# Fitting a minibinder to the FKBP-type domain of trigger factor

How do you cover a surface where aromatic rings lie beside exposed backbone and positively charged side chains? Burying the rings is generally favorable, but polar groups buried along with them need new partners to replace water. That is the problem posed by our target, the FKBP-type PPIase domain of trigger factor from *Anaplasma phagocytophilum*.

Target sequence: GDRVTISYRSAFKGKALRGGSAQGFTFVLGKGQLLEQFERQIVGMKKGESKEFKLEFPLDYMAKHFAGKEVDMHVTVERLSVKDEI

Starting 64-residue minibinder: SPNRLIFATEKDLREILKKQGFEKQFDYVLKKLKESGFDQPVEFIFKDKNGNETEMRFQLVEEQ

Every structure and binding outcome here is computed, with nothing measured at the bench. Each design modifies the baseline, meaning the best binder so far. Target residues are always labelled as such, and all others belong to the binder.

## 1. A8F/F38P/P41R/V61L

Does A8F/F38P/P41R/V61L reduce predicted affinity?

Result: Yes, sharply, and no reliable complex emerges. In the baseline's loops, F38 rests on target R18 and G19, P41 on target F25, and V61 on target G19 and F66. A8, in the first strand, grazes target A63. Lost packing or added bulk could be responsible, but the four changes cannot be separated.

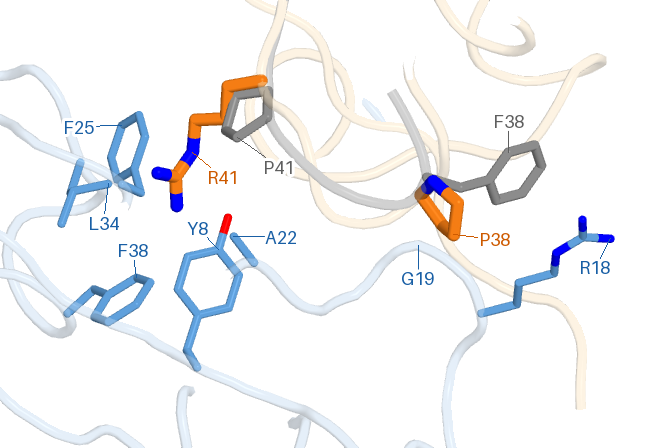
P41R and F38P laid onto the earlier pose near target R18, G19 and F25, with old side chains gray, new ones orange and target residues blue. The close-ups each come from a single predicted structure, whose polar contacts are dashed; a bond that most other predictions lack is treated as absent in the text.

## 2. K19R

Would K19R be preferred over the baseline?

Result: No, neither is predicted to bind better. K19, in the first helix, sits near another positive charge, target K64. Arginine keeps that charge and only brushes target M62 and K64, so it probably offers little new.

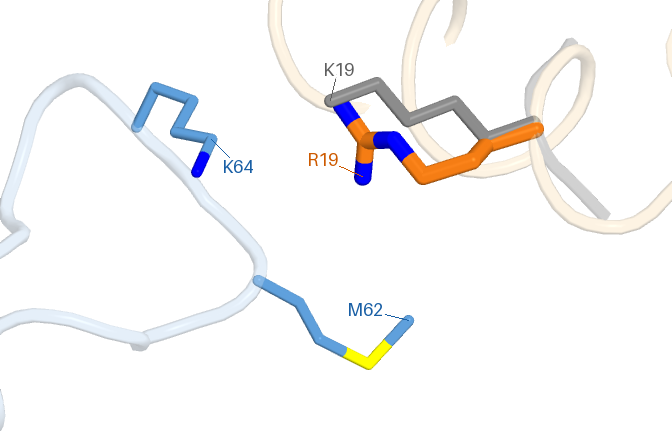
K19R beside target M62 and K64.

## 3. D12N/Q64N

How does D12N/Q64N compare with the baseline?

Result: It falls far short in predicted affinity, with no dependable placement. From the first helix, D12 hydrogen-bonds to the backbone of target K64 and H65, while the terminal Q64 leans on target R18. A neutral amide may hold backbone NH groups less well than a carboxylate, though shortening Q64 could also matter.

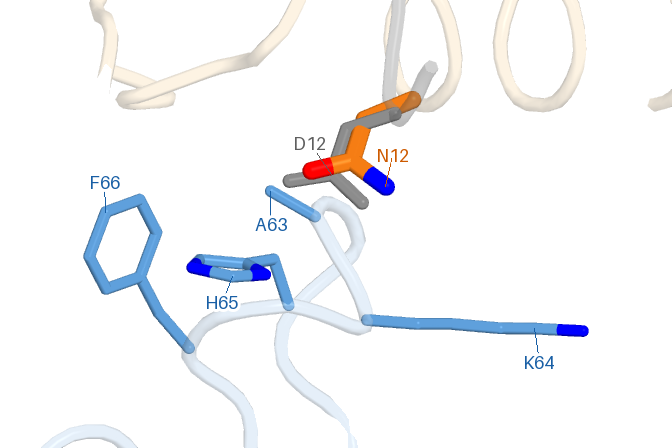
D12N near target A63, K64, H65 and F66.

## 4. N3P/E63I

Does N3P/E63I make the binder less effective?

Result: No, predicted binding improves, and this becomes the baseline. In the tail, E63 touches target F12 and hydrogen-bonds to target H65. Isoleucine trades that bond for packing across target F12, H65 and F66, a cluster of rings that plausibly prefers a nonpolar partner. Position 3 only skims target Q33 either way, but its neighbors P2 and R4 now settle against that residue, so both changes may contribute.

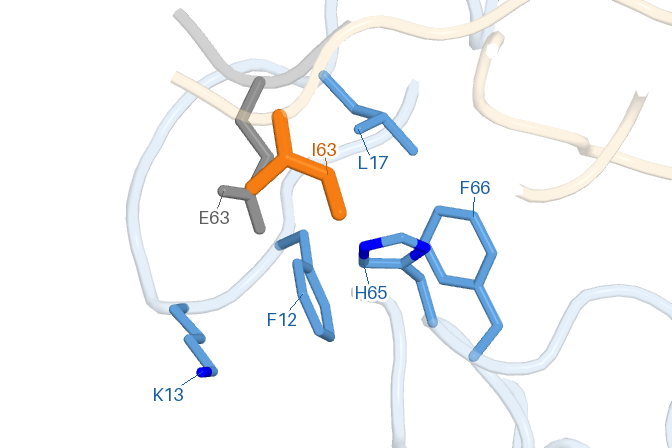
E63I among target F12, L17, H65 and F66.

## 5. P41D/E62Q

Does P41D/E62Q lower affinity for the target?

Result: Yes, the predicted loss is large, and the binding geometry becomes uncertain. Aspartate puts a charge where P41 meets target F25, and glutamine removes the charge behind E62's salt bridge to target R18. Either could be costly.

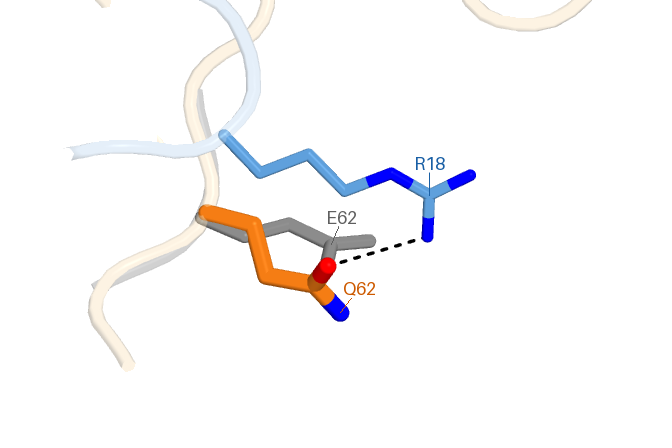
E62Q beside target R18.

## 6. F38D/P41M

Would F38D/P41M be the better choice for engaging the target?

Result: No, modelled binding is about equal. Aspartate gives up F38's packing on target R18 and G19, while methionine maintains the contact with target F25. Neither original side chain seems indispensable, although a gain could be masking a loss.

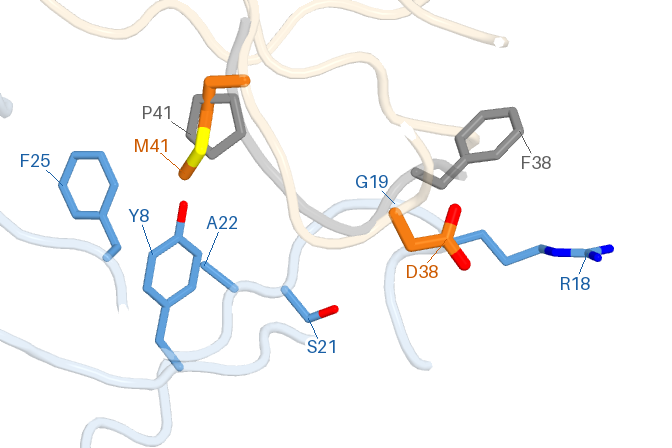
P41M and F38D near target R18, G19, S21 and F25.

## 7. E62D

How does E62D measure up to the baseline?

Result: It falls short in predicted affinity. Aspartate retains the backbone hydrogen bond, packing and salt bridge with target R18, so those contacts do not explain the drop. The shorter side chain may strain the pairing, and K19 also ends up near the like charge of target K64.

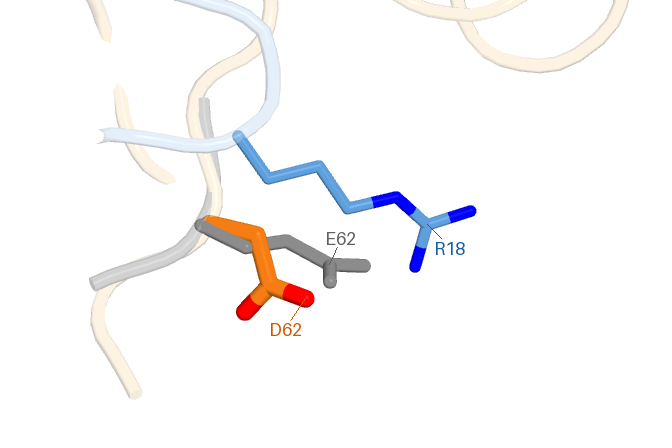
E62D next to target R18.

## 8. R4Q

Does R4Q leave the binder less effective?

Result: No, it is predicted to be more effective, and the change carries forward. In the baseline's opening loop, R4 packs only against target Q33, whereas glutamine also reaches target L34 and L35. A shorter, neutral side chain is probably easier to accommodate beside these leucines.

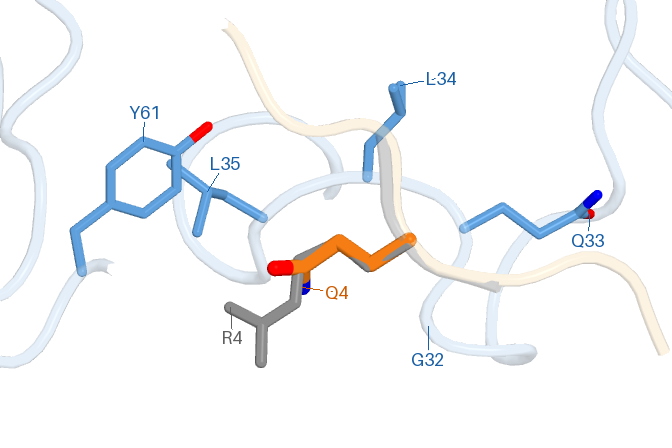
R4Q alongside target Q33, L34 and L35.

## 9. K11R

Does K11R reduce affinity?

Result: No, predicted affinity stays about level, and the baseline keeps its lysine. Both side chains lie against target H65 from the first helix, apparently doing the same job.

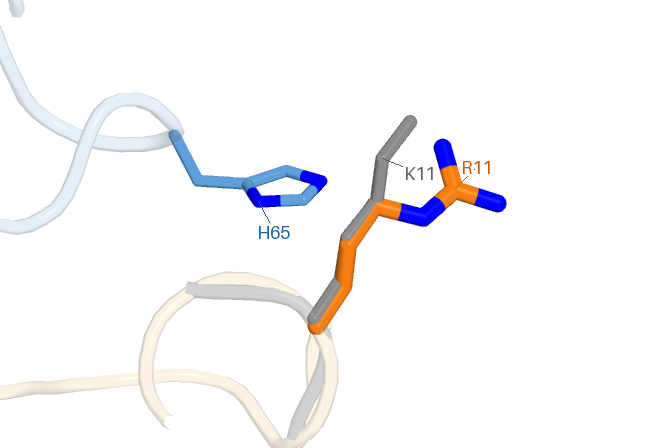
K11R beside target H65.

## 10. F7L/D39E/R57F/E62F

Would F7L/D39E/R57F/E62F be preferred?

Result: No, the baseline is expected to bind better. In the first strand, F7 contacts target Y8, L17, G20 and F66. Leucine keeps the backbone hydrogen bond to target Y61 but packs only against target F57 and F66. F62 loses the salt bridge to target R18, and Q4 loses its packing too. These losses may outweigh the new contact between F57 in the binder's third strand and target F25. Position 39 remains peripheral.

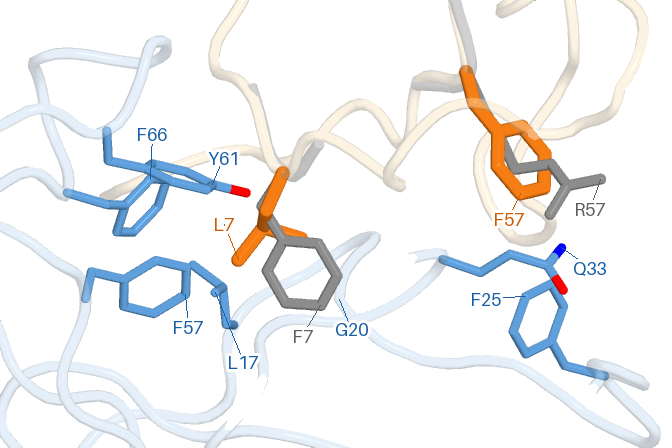
F7L and R57F near target F25, F57, Y61 and F66.

## 11. V61E

Where does V61E stand against the baseline?

Result: Far behind in computed affinity. Valine nestles against target L17, G19 and F66. Glutamate gains a hydrogen bond to the backbone of target G20, but loses the contacts with target L17 and G19. That bond probably cannot repay the cost of stripping water from a charge in such nonpolar surroundings.

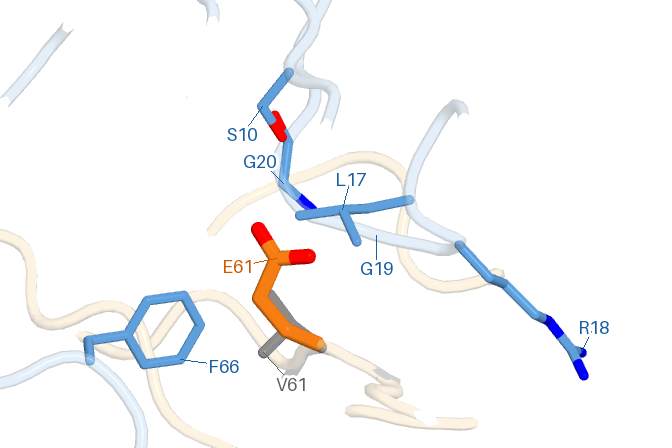
V61E among target L17, G19, G20 and F66.

## 12. K11S/F38Y/V61A

Does K11S/F38Y/V61A render the binder less effective?

Result: No, modelled binding strengthens, and all three changes join the baseline. Serine largely withdraws from target H65, while tyrosine preserves the packing on target R18 and G19. Alanine still meets target G19 and F66 but releases target L17, which I63 now contacts. Q4 also gains a hydrogen bond to the backbone of target L34. A smaller residue at 61 may let the tail seat better, though no change is tested alone.

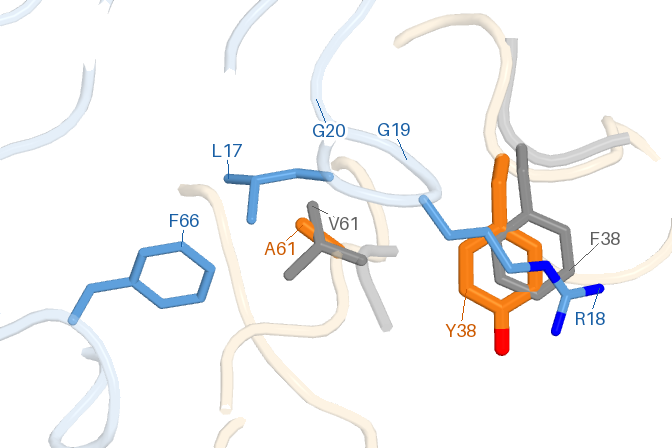
V61A and F38Y near target L17, R18, G19 and F66.

## 13. Q20K/E23Q/D39E

Does Q20K/E23Q/D39E weaken binding?

Result: No, the prediction hardly moves, and the baseline stands. In the first helix, K20 packs against target M62, which glutamine only grazes, yet this brings no evident benefit. Position 23, in the second helix, has no steady target contact, and either acid at 39 merely skims target S21, A22 and Q23.

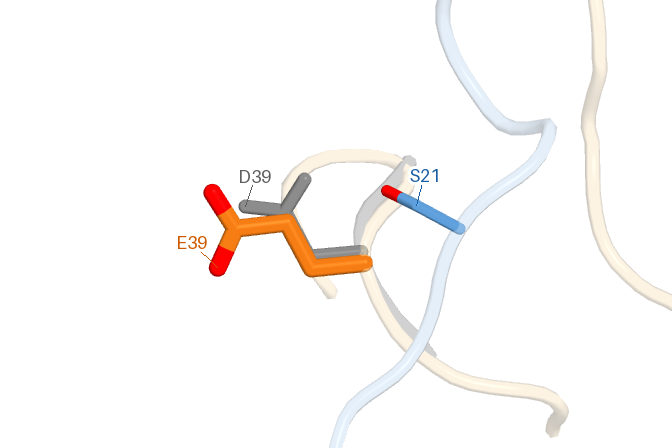
D39E near target S21.

## 14. D39E

Would D39E alone be preferred over the baseline?

Result: No, neither has a predicted edge. The longer acid makes the same glancing contacts with target S21, A22 and Q23, suggesting that this loop position is indifferent to the extra reach.

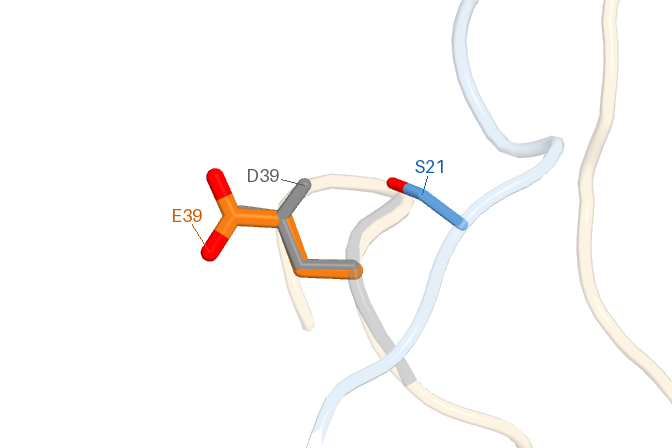
D39E with target S21 alongside.

## 15. L5P/D12E/Q64L

How does L5P/D12E/Q64L compare in affinity?

Result: It is predicted to fall far below the baseline, with no trustworthy bound arrangement. L5 pairs its backbone with that of target Q33, and proline, being rigid and lacking an NH, could disrupt this. Lengthening D12 could misalign its hydrogen bonds to target K64 and H65. Q64 only brushes target F12, making it a less obvious suspect.

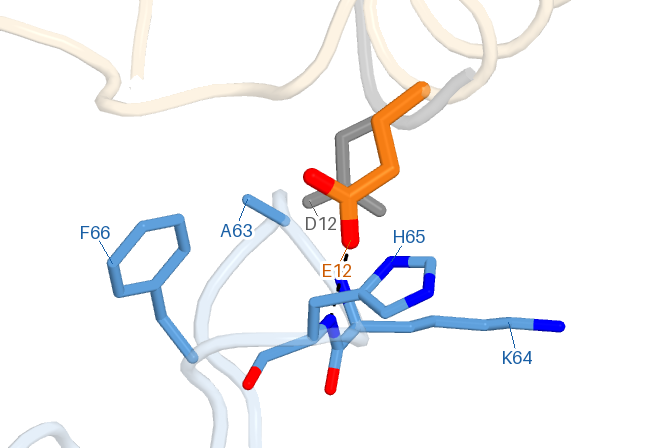
D12E near target A63, K64, H65 and F66.

## 16. Q20K/D39E/Q40R/R57L

Does Q20K/D39E/Q40R/R57L make binding less effective?

Result: No, it is more effective in the prediction, and this becomes the baseline. Leucine replaces arginine against target F25, giving the ring an uncharged, nonpolar neighbor. K20 only grazes target M62, as E39 and R40 do target S21 and A22.

The opening loop also shifts. P2 reaches target K31, P3's backbone hydrogen-bonds to target Q33, and L5 meets target F25, while Q4 lets go of target L34 and L35. Since Q20K and D39E show little effect in earlier designs, R57L or Q40R is the likelier source of the gain, but neither is isolated.

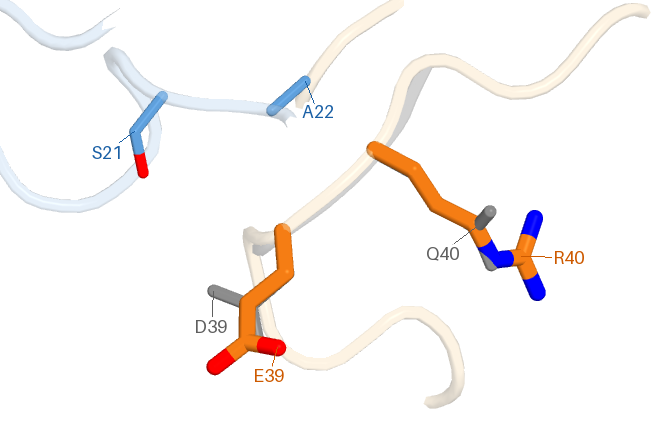
D39E and Q40R beside target S21 and A22.

## 17. I16K/Q59M/A61N/E62M

Does I16K/Q59M/A61N/E62M reduce affinity?

Result: Yes, predicted affinity plunges, and no convincing complex forms. Lysine brings charge to I16's contact with target M62 and A63, and asparagine brings polarity beside target F66. Meanwhile, methionines cannot reproduce Q59's hydrogen bonds to target Y8, G19 and S21, or E62's salt bridge to target R18. Any of these mismatches could contribute.

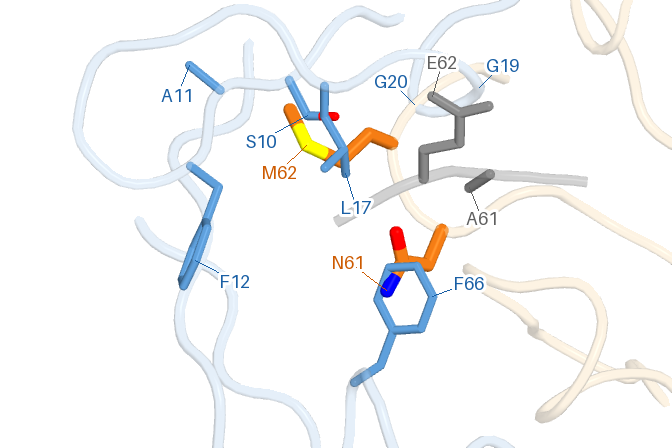
E62M and A61N laid onto the earlier pose near target F12, L17, G19 and F66.

## 18. P2E

Would P2E be favored for engaging the target?

Result: No, the two are predicted to bind about equally, so proline stays. Both residues rest against target K31 and Q33. Glutamate forms no salt bridge with that lysine, a reminder that nearby opposite charges need not pair.

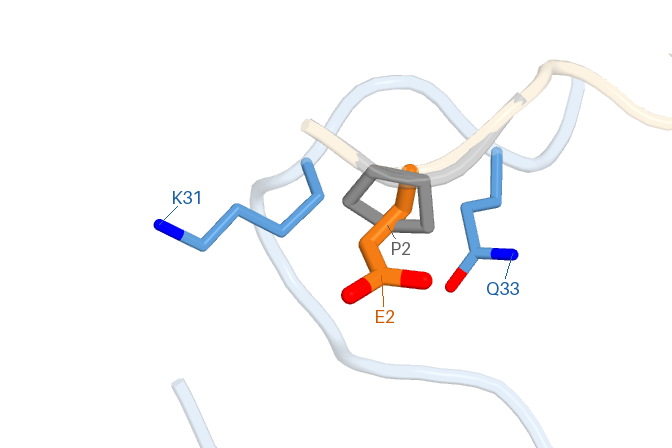
P2E beside target K31 and Q33.

## 19. I45T/Q59N

How does I45T/Q59N compare with the baseline?

Result: It is a close match in predicted affinity and is not adopted. Position 45, in the second strand, makes no lasting target contact. In the third strand, N59 keeps the hydrogen bonds to target Y8 and S21 but loses the one to target G19. New bonds from the backbones of Y38 and R40 to target S21 may compensate.

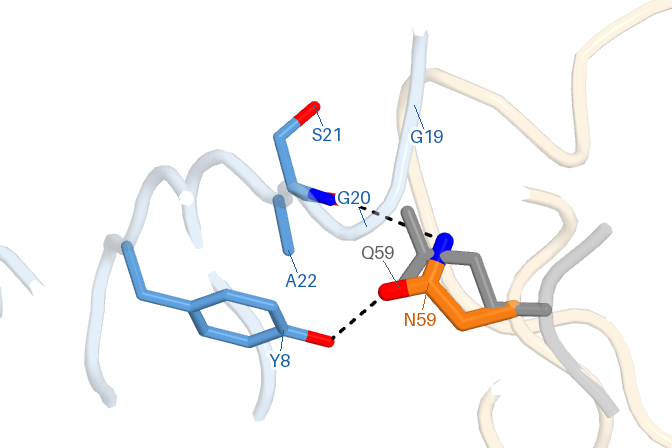
Q59N among target Y8, G19, G20 and S21.

## The final binder

The best overall is design 16, predicted to bind far better than the start and with a confidently modelled interface. It carries N3P/R4Q/K11S/Q20K/F38Y/D39E/Q40R/R57L/V61A/E63I.

Final sequence: SPPQLIFATESDLREILKKKGFEKQFDYVLKKLKESGYERPVEFIFKDKNGNETEMLFQLAEIQ

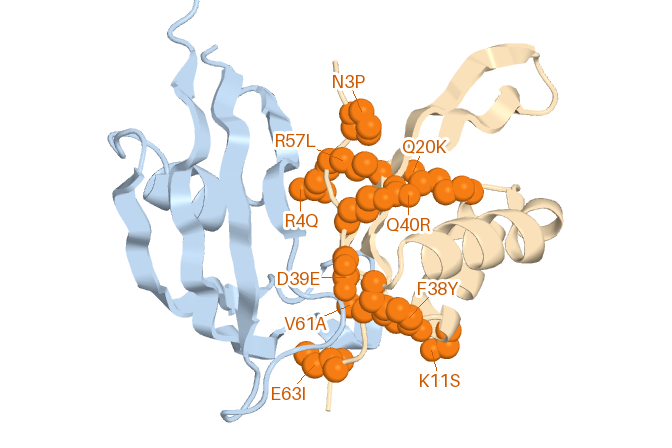
The final complex, with the target pale blue, the binder pale orange and side chains that differ from the start as orange spheres.

## What this target wants

The predictions favor nonpolar cover for the target's rings. The aromatic F7 meets target Y8, F57 and F66. L5, P41 and L57 gather around target F25, and I63 spans target F12, L17, H65 and F66. I16 adds a hydrophobic contact with target M62 and A63. Position 61 appears best kept small and nonpolar, and position 4 does better with glutamine than arginine.

The favored designs also keep specific polar partners. Glutamate at 62 pairs with target R18, where even aspartate does worse. D12 holds the backbone of target K64 and H65, an amide at 59 bonds to target Y8 and S21, and L5's backbone pairs with target Q33. Positions 2, 11, 19 and 39 seem tolerant of the substitutions tried.

The clearest thing to avoid, according to the predictions, is a negative charge at 61. They also caution against replacing D12, neutralizing E62, or putting proline at 5 or charge at 16 or 41, although that evidence comes only from designs with several changes at once.